# Fitting a nanobody to a RelE/ParE family toxin

The site on this Campylobacterales toxin, a RelE/ParE family member of a toxin-antitoxin system, posed a problem of mixed chemistry. Hydrophobic side chains lay among charged and polar ones across helices, a strand and a loop, so a binder had to cover the greasy surface without burying charges unpaired.

Target sequence: MWSIDFVNQKAVDEFLGIPKNIRSRLTHIFELLKIQGNQLGEPHTKSLQDGFFEIRAKSSEGIARSIYCYQKGKQILILISVVKKKDKLPKSIMQIAKYRLKEFENGNN

Starting nanobody: QLQLVESGGGLVQAGGSMRLSCAASRNILLFVVGWHRQAPGKQRELVAKIFGSKPTYADSVKGRFTISRDNTKNTVYLQMNSLKVEDTAVYYCAATDSRTDETYWGQGTQVTVSS

Co-folded model of the target and the binder:
């Protein structure tokens, strides 16, 4: 069974700030990831590039996305969560995710 | 539908240490779990909370208290060091489901710090 964690407090605050109905849908996919880990794929998760993955949830309130990666020891690390009205993931979100992962690997919160 | 059972409270001398446990009846991985305390005549206040591995502390306990979790046991701990008489209170475990924002409370455990 896989563990799920958040890269830093900001990632926690972003996730908890997602509207409840969207957050509930994301959390369901997190439970699937806990069970299946890197065997989980489409339609629940989408591979991006460089070992990054996306979970997406839609509702009338908008589109929420969580970017995550897999870590040693069967860990899933949530890097950033955002709510956008448009389907496309901005490049700045990936840059932030990469930055947070680098800080985490260097021992920063 | 989530039951929380606190344990570990009791009497301790100032400067001493105590560890509280909060056992959950089911998986709490995606719950915000925290400890609150209420001294006689005062309002209940947040002491510490944890989501994932990321803790948050009230200023009054930073550096003295540590919240942690063991996901294999569905249990959250509060390690309390350098205890002061002002820490005397009933300590409550609370868990908020991140899916529904519903909060569940334990029954509380008394912590008494004597001088």
């Amino acid at each position: 069974m896989w563990s799920i964690d958040f890269v830093n407090q900001k990632a926690v605050d972003e996730f908890l700030g997602i509207p409840k109905n969207i957050r509930s849908r994301l959390t369901h996919i997190f439970e699937l990831l806990k069970i299946q880990g890197n065997q989980l794929g489409e339609p629940h998760t989408k591979s991006l590039q460089d070992g990054f993955f996306e979970i997406r949830a839609k509702s009338s309130e908008g589109i929420a996305r969580s970017i995550y990666c897999y870590q040693k020891g069967k860990q899933i690390l949530i890097l950033i969560s955002v709510v956008k009205k448009k389907d496309k993931l901005p490049k700045s979100i990936m840059q932030i995710a990469k930055y947070r992962l680098k800080e985490f690997e260097n021992g920063n919160n | 539908q989530l039951q929380l059972v606190e344990s570990g409270g009791g009497l301790v001398q100032a400067g001493g240490s105590m560890r509280l446990s909060c056992a959950a009846s089911r998986n709490i991985l995606l719950f915000v779990v925290g400890w609150h305390r209420q001294a006689p005549g005062k309002q209940r206040e947040l002491v510490a909370k944890i989501f994932g591995s990321k803790p948050t502390y009230a200023d009054s306990v930073k550096g003295r208290f540590t919240i942690s979790r063991d996901n294999t046991k569905n249990t959250v701990y509060l390690q309390m060091n350098s205890l002061k008489v002002e820490d005397t209170a009933v300590y409550y475990c609370a868990a908020t489901d991140s899916r529904t924002d519903e909060t569940y409370w334990g029954q509380g455990t008394q912590v008494t710090v004597s001088s």

All structures and binding effects described here were predicted by computation, and none was measured. Residues are numbered sequentially along each chain, not by an antibody scheme. At each step, a script mutated the incumbent, the best nanobody so far.

## Step 1: Gly52Glu

Binder Gly52, in CDR2, only grazed target Asp5. The predicted outcome of Gly52Glu was a loss of binding, and it was dropped. The glutamate merely brushed target Ile4, Phe6 and Lys34. Binder Arg99 gained a salt bridge to target Glu31, but hydrogen bonds from binder Asn27 to target Lys34 and from the binder's Ser53 backbone to target Asp5 disappeared, possibly outweighing that gain.

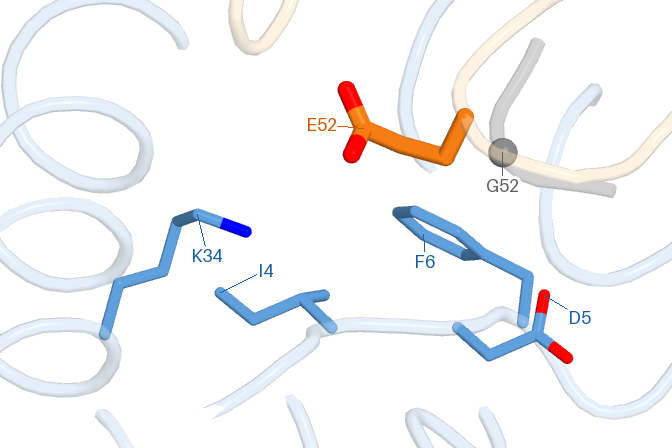
Gly52Glu near target Ile4, Asp5, Phe6 and Lys34, with the old residue gray, the new one orange and target residues blue. These views use one predicted model apiece and draw its polar contacts as dashes; the text goes by what most predictions agree on, which may be fewer bonds.

## Step 2: Ser98Gln

In CDR3, binder Ser98 made a backbone hydrogen bond to target Arg23. As a variant of the incumbent, Ser98Gln was a far weaker predicted binder and was discarded. It had no reliable pose from which to read a cause.

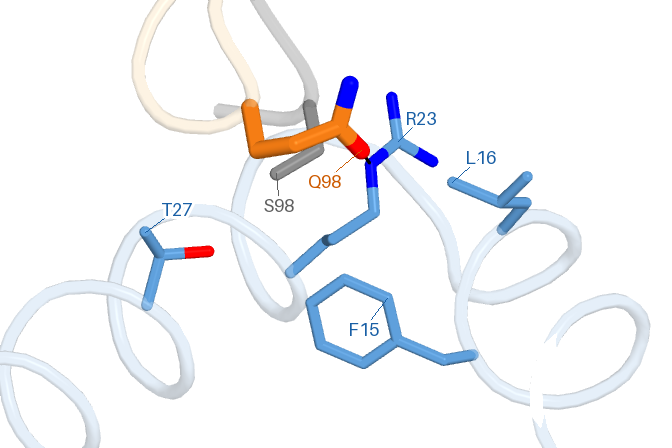
Ser98Gln with target Phe15, Leu16, Arg23 and Thr27.

## Step 3: Asn27Gln, Leu30His, Ser98Phe

In the binder's CDR1, Asn27 hydrogen-bonded to target Lys34 and Leu30 rested against target Thr27 and Phe30. Both changed along with Ser98, the partner of target Arg23. The nanobody ended up binding worse in the prediction and was set aside. Its placement was uncertain, and no single mutation could be blamed.

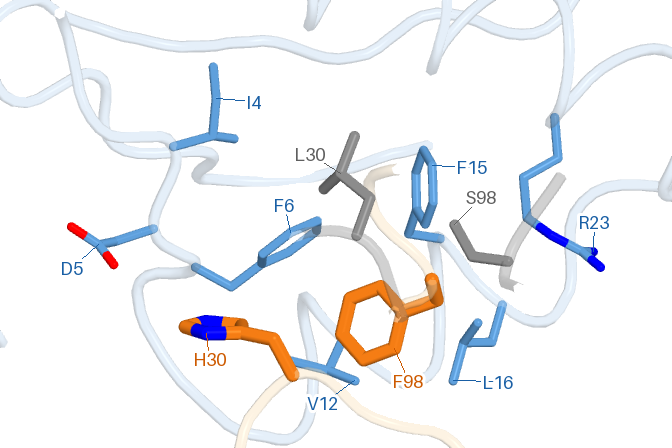
Ser98Phe and Leu30His amid target residues including Phe6, Phe15, Leu16 and Arg23.

## Step 4: Ser98Glu

This mutation put an acid in place of the binder serine bonded to target Arg23. The computed outcome was a large loss of binding, so serine stayed. No dependable complex emerged, despite the nearby opposite charge.

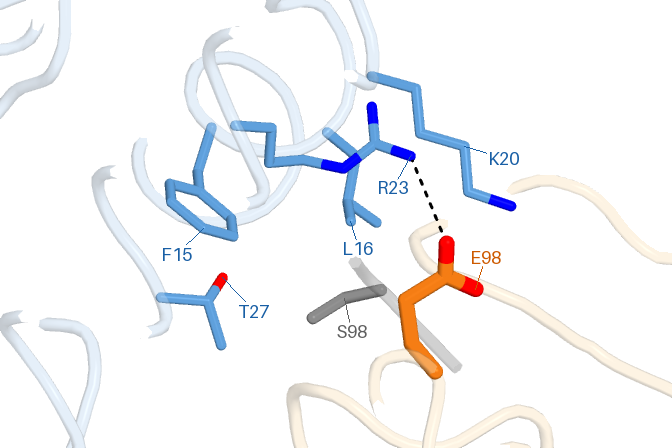
Ser98Glu with target Phe15, Leu16, Lys20, Arg23 and Thr27.

## Step 5: Leu30Phe, Ser98Arg, Thr100Asp

Binder Leu30 met target Thr27 and Phe30, while in CDR3 Ser98 bonded to target Arg23 and Thr100 skimmed target Lys20. The triple variant was modelled as a much weaker binder and rejected. Repulsion between the new arginine and target Arg23 was conceivable, but no trustworthy pose supported it.

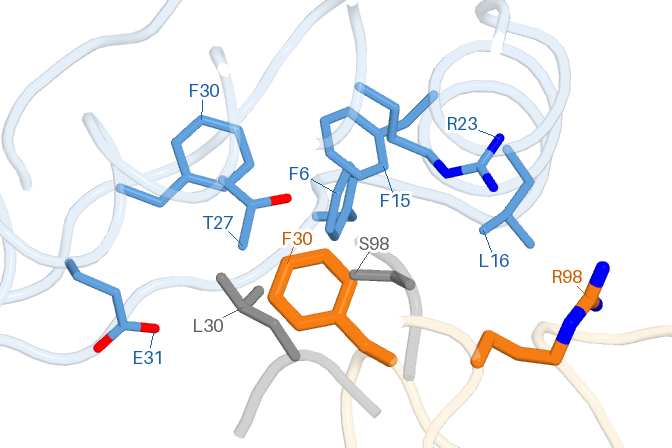
Leu30Phe and Ser98Arg with target residues including Arg23, Thr27 and Phe30.

## Step 6: Leu29Met, Leu30Ala, Thr100Asp

Binder Leu29, in CDR1, lay against target Lys34, Leu30 against target Thr27 and Phe30, and Thr100 near target Lys20. With all three replaced, predicted binding ended up far worse, and the incumbent stood. The pose was unresolved, though shortening binder Leu30 may have removed useful packing.

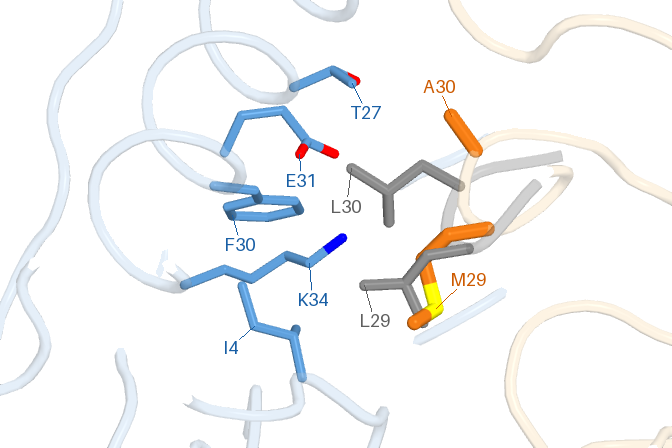
Leu30Ala and Leu29Met with target Ile4, Thr27, Phe30, Glu31 and Lys34.

## Step 7: Leu29Asp, Ser53Arg, Thr100Glu

Binder Ser53, in CDR2, held target Asp5 through backbone and side-chain hydrogen bonds. Binder Leu29 contacted target Lys34, and Thr100 just reached target Lys20. The result was a large predicted loss, and the set was dropped. No firm pose was found; losing the serine's short hydroxyl link was one possible cause.

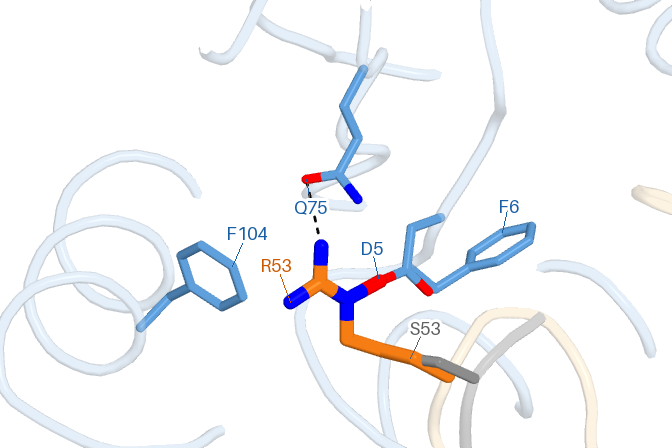
Ser53Arg with target Asp5, Phe6, Gln75 and Phe104.

## Step 8: Phe51Tyr, Thr56Tyr, Arg99His

In the binder's CDR2, Phe51 covered a hydrophobic patch of target Phe6, Val12, Phe15 and Leu16, and Thr56 grazed target Gln9. In CDR3, Arg99 leaned on target Ser24 and Thr27. This variant was a far weaker predicted binder and was not kept. It could not be placed reliably, though a tyrosine hydroxyl might be costly to bury in that patch.

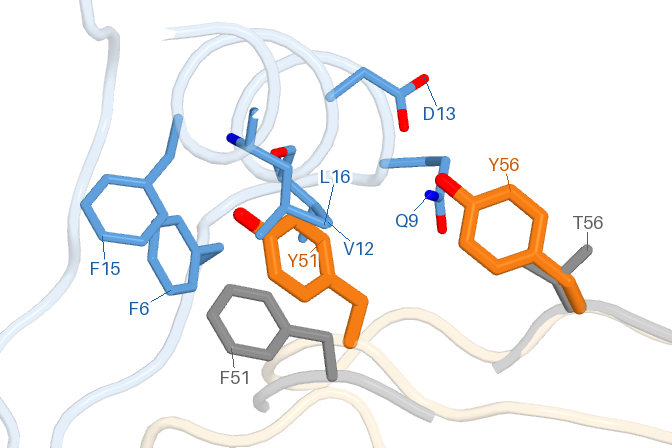
Phe51Tyr and Thr56Tyr laid onto the incumbent's pose, with target residues including Phe6, Gln9, Val12 and Phe15.

## Step 9: Leu29Gln, Val32Ile, Phe51Val

In the binder's CDR1, Leu29 touched target Lys34 and Val32 touched target Leu16, part of the patch under binder Phe51. After these mutations, the nanobody was expected to bind about as well as before, leaving the incumbent in place. The pose differed, however: binder Gln29 met target Val12, Val51 met target Leu16, and Ile32 had no steady partner. The tie therefore did not show that valine suited the original arrangement.

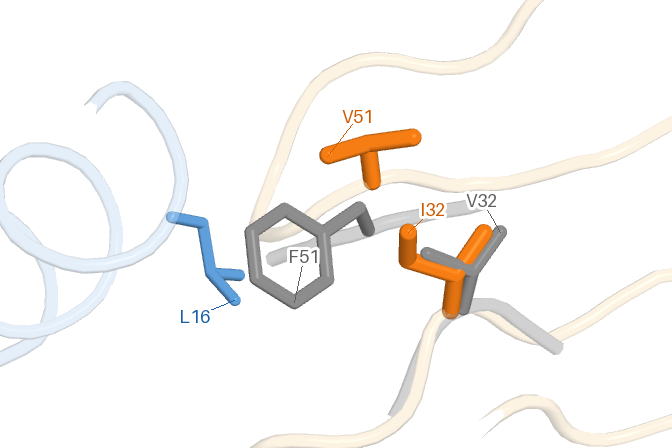
Phe51Val and Val32Ile near target Leu16, with the old binder laid onto the new pose.

## Step 10: Asn27Ser, Leu30Lys, Gly52Ser

Binder Asn27 bonded to target Lys34, Leu30 covered target Thr27 and Phe30, and Gly52 sat by target Asp5. The modelled outcome was a steep loss of binding, and the mutations were discarded. With no settled pose, a penalty for putting charge against target Phe30 remained a guess.

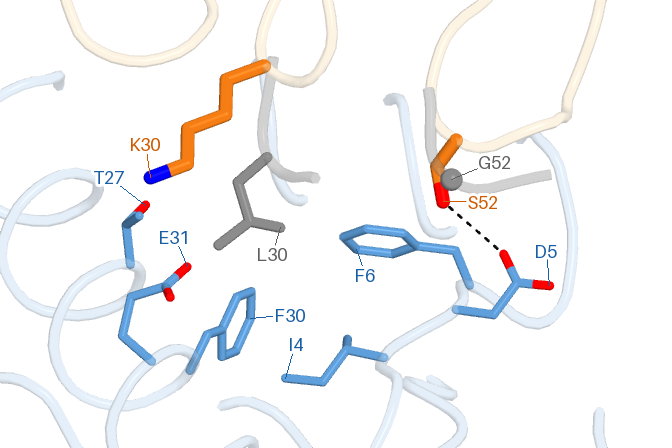
Leu30Lys and Gly52Ser with target residues including Asp5, Thr27 and Phe30.

## Step 11: Val32Tyr

Binder Val32 made a compact hydrophobic contact with target Leu16. The tyrosine variant was predicted to be a much weaker binder, so valine stayed. The ring may have been too bulky, although no reliable structure confirmed this.

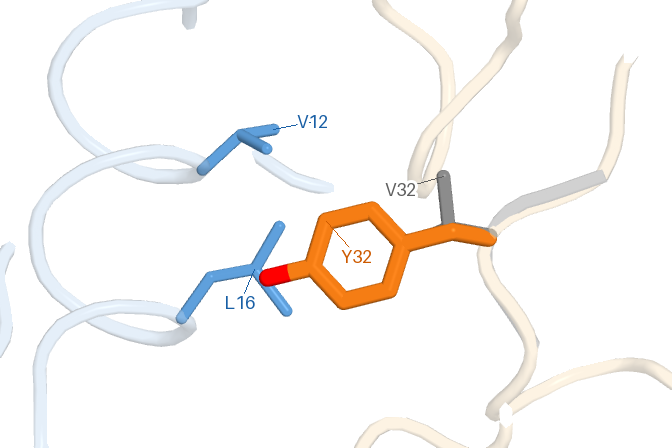
Val32Tyr laid onto the incumbent's pose, beside target Val12 and Leu16.

## Step 12: Lys54Phe, Thr56Asp, Arg99Ser

Binder Lys54, in CDR2, hydrogen-bonded to the target's Phe6 backbone and lay along target Asn8 and Val12. Binder Thr56 brushed target Gln9, and Arg99 contacted target Ser24 and Thr27. Predicted binding ended up about the same, and the incumbent remained.

Binder Phe54 spread over target Phe6 through Gln9 and Val12 but lacked the hydrogen bond. The binder's Ser99 kept the arginine's partners, Asp56 had no steady contact, and Leu30 left target Thr27. Gains and losses may have cancelled.

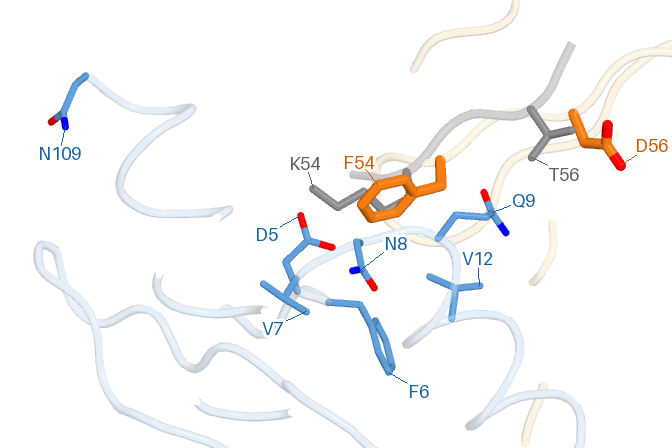
Lys54Phe and Thr56Asp with target residues including Phe6, Asn8, Gln9 and Val12.

## Step 13: Lys54His

Here only binder Lys54 changed, the residue bonded to the target's Phe6 backbone and resting on target Asn8 and Val12. The outcome was a large predicted gain, and this variant became the incumbent. Histidine preserved those contacts and added packing against target Phe6. It probably helped by combining a flat ring with hydrogen bonding, whereas lysine and phenylalanine each offered only one.

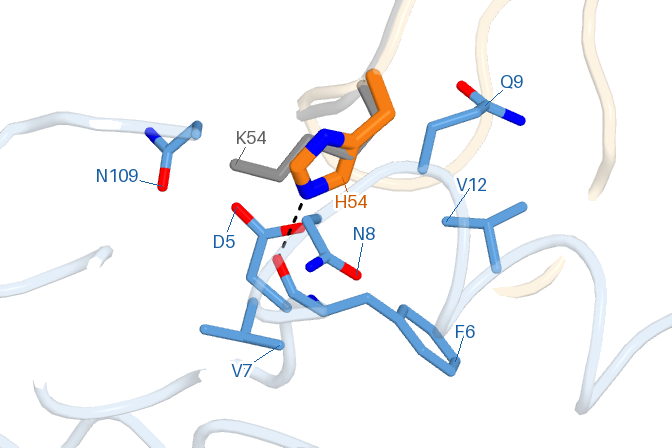
Lys54His with target residues including Phe6, Asn8 and Val12.

## Step 14: Phe51Trp

Binder Phe51 still covered target Phe6, Val12, Phe15 and Leu16. As a variant of the new incumbent, Phe51Trp was a far weaker computed binder and was rejected. No convincing pose remained, perhaps because the larger indole did not fit.

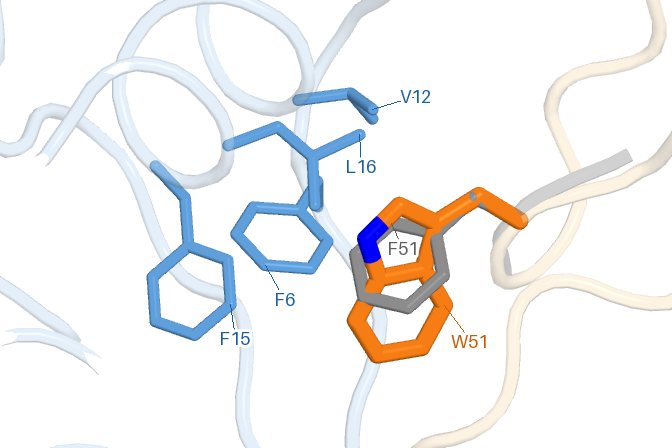
Phe51Trp with target Phe6, Val12, Phe15 and Leu16.

## Step 15: Leu29Asp, Ser98Gln, Arg99Ala

Binder Leu29 now touched target Ile4 and Lys34, Ser98 bonded to target Arg23, and Arg99 lay on target Ser24 and Thr27. The nanobody ended up binding better in the prediction, and all three mutations joined His54 in the incumbent.

Binder Asp29 formed a salt bridge with target Lys34, which binder Leu30 now also touched. Binder Gln98 packed against target Phe15, Leu16 and Thr27, hydrogen-bonded to target Arg23 and made a backbone hydrogen bond to target Thr27. Binder Ala99 stayed against that threonine and gained a backbone hydrogen bond to target Ser24.

These polar pairings plausibly explained the gain, but no mutation could take sole credit. Ser98Gln had fared badly alone, as had Leu29Asp in another combination, suggesting that context mattered.

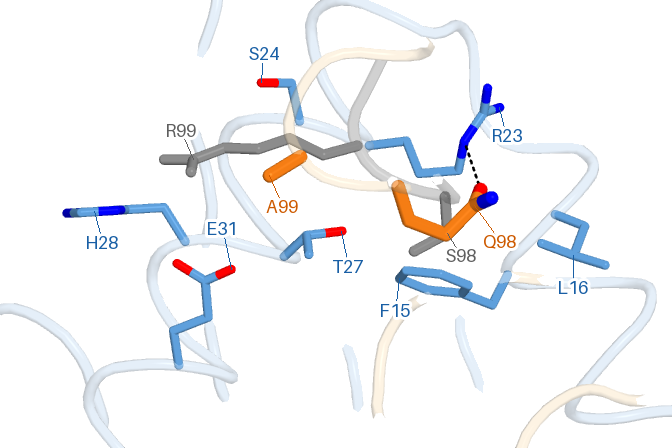
Ser98Gln and Arg99Ala with target residues including Phe15, Arg23, Ser24 and Thr27.

## Step 16: Asp29Gln, Leu30Trp, His54Leu

Binder Asp29 paired with target Lys34, Leu30 contacted target Thr27, Phe30, Glu31 and Lys34, and His54 bonded to the target's Phe6 backbone. The predicted outcome was a large loss, so the incumbent was retained.

Binder Trp30 reached further, to target Ile4, Phe6 and Phe15, and hydrogen-bonded to target Glu31. However, the salt bridge and the histidine's hydrogen bond vanished, as did bonds from binder Asn27 to target Lys34 and from the binder's Gln98 side chain to target Arg23. Broader packing apparently could not replace them.

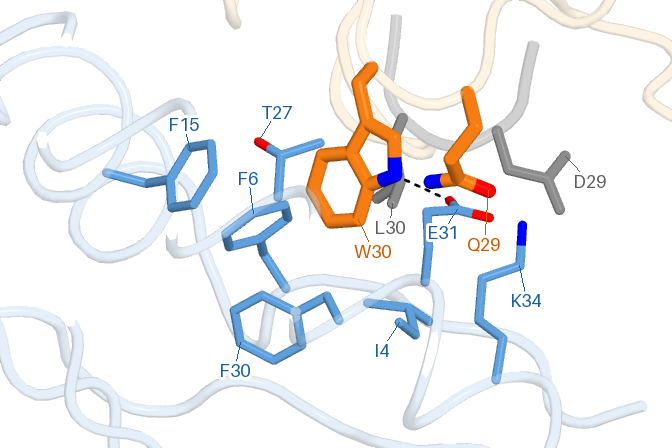
Leu30Trp and Asp29Gln with target residues including Phe6, Phe30, Glu31 and Lys34.

## Step 17: Thr56Val

Binder Thr56 scarcely reached target Gln9. The valine variant was modelled as a roughly equal binder and was not adopted. Its contact was just as faint, suggesting that the hydroxyl contributed little.

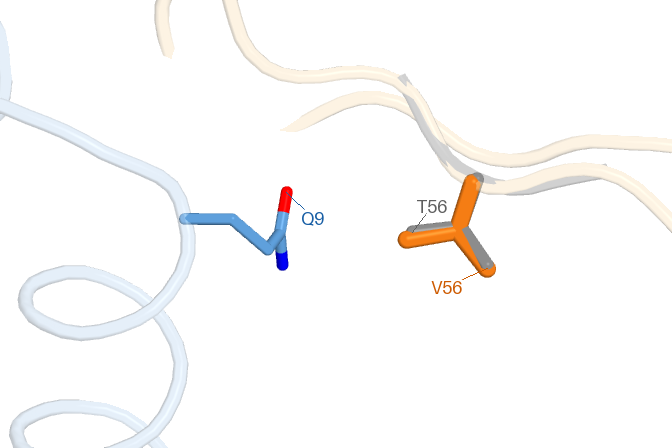
Thr56Val beside target Gln9.

## What the target wants from a binder

The best design came from step 15. It carried Leu29Asp, Lys54His, Ser98Gln and Arg99Ala, and was predicted to bind far better than the starting nanobody, with a confidently modelled interface.

Final nanobody: QLQLVESGGGLVQAGGSMRLSCAASRNIDLFVVGWHRQAPGKQRELVAKIFGSHPTYADSVKGRFTISRDNTKNTVYLQMNSLKVEDTAVYYCAATDQATDETYWGQGTQVTVSS

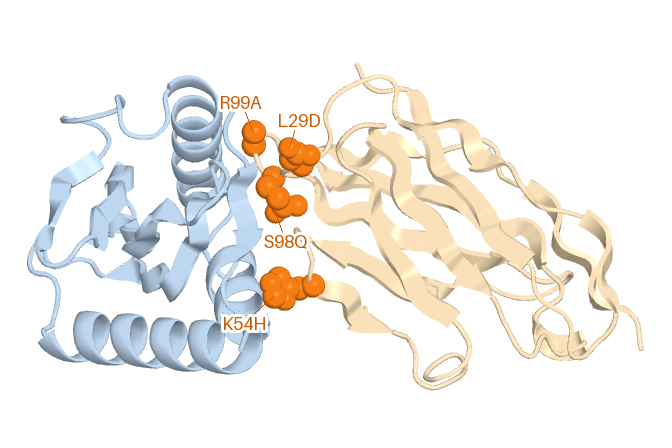
The final complex, with the target pale blue, the binder pale orange and side chains changed from the start as orange spheres.

The predictions favored a hydrophobic core of moderate bulk: binder Phe51 on the target's Phe6, Val12, Phe15 and Leu16 patch, binder Val32 on target Leu16, and binder Leu30 on target Thr27 and Phe30.

Around it, they favored matched polar groups. The clearest was binder His54, a ring able to hydrogen-bond to the target's Phe6 backbone. Binder Ser53 engaged target Asp5, binder Asn27 and Asp29 held target Lys34, and binder Asp101 formed a salt bridge with target Arg23. Binder Gln98 and a small Ala99 followed the target helix from Arg23 to Thr27, though their support came only in combination with Asp29 and His54.

The predictions disfavored larger aromatics at binder positions 32 and 51, glutamate at 52, and glutamine or glutamate introduced alone at 98. Every combination replacing binder Leu30 also lost ground, including the one that widened its packing while giving up hydrogen bonds and a salt bridge.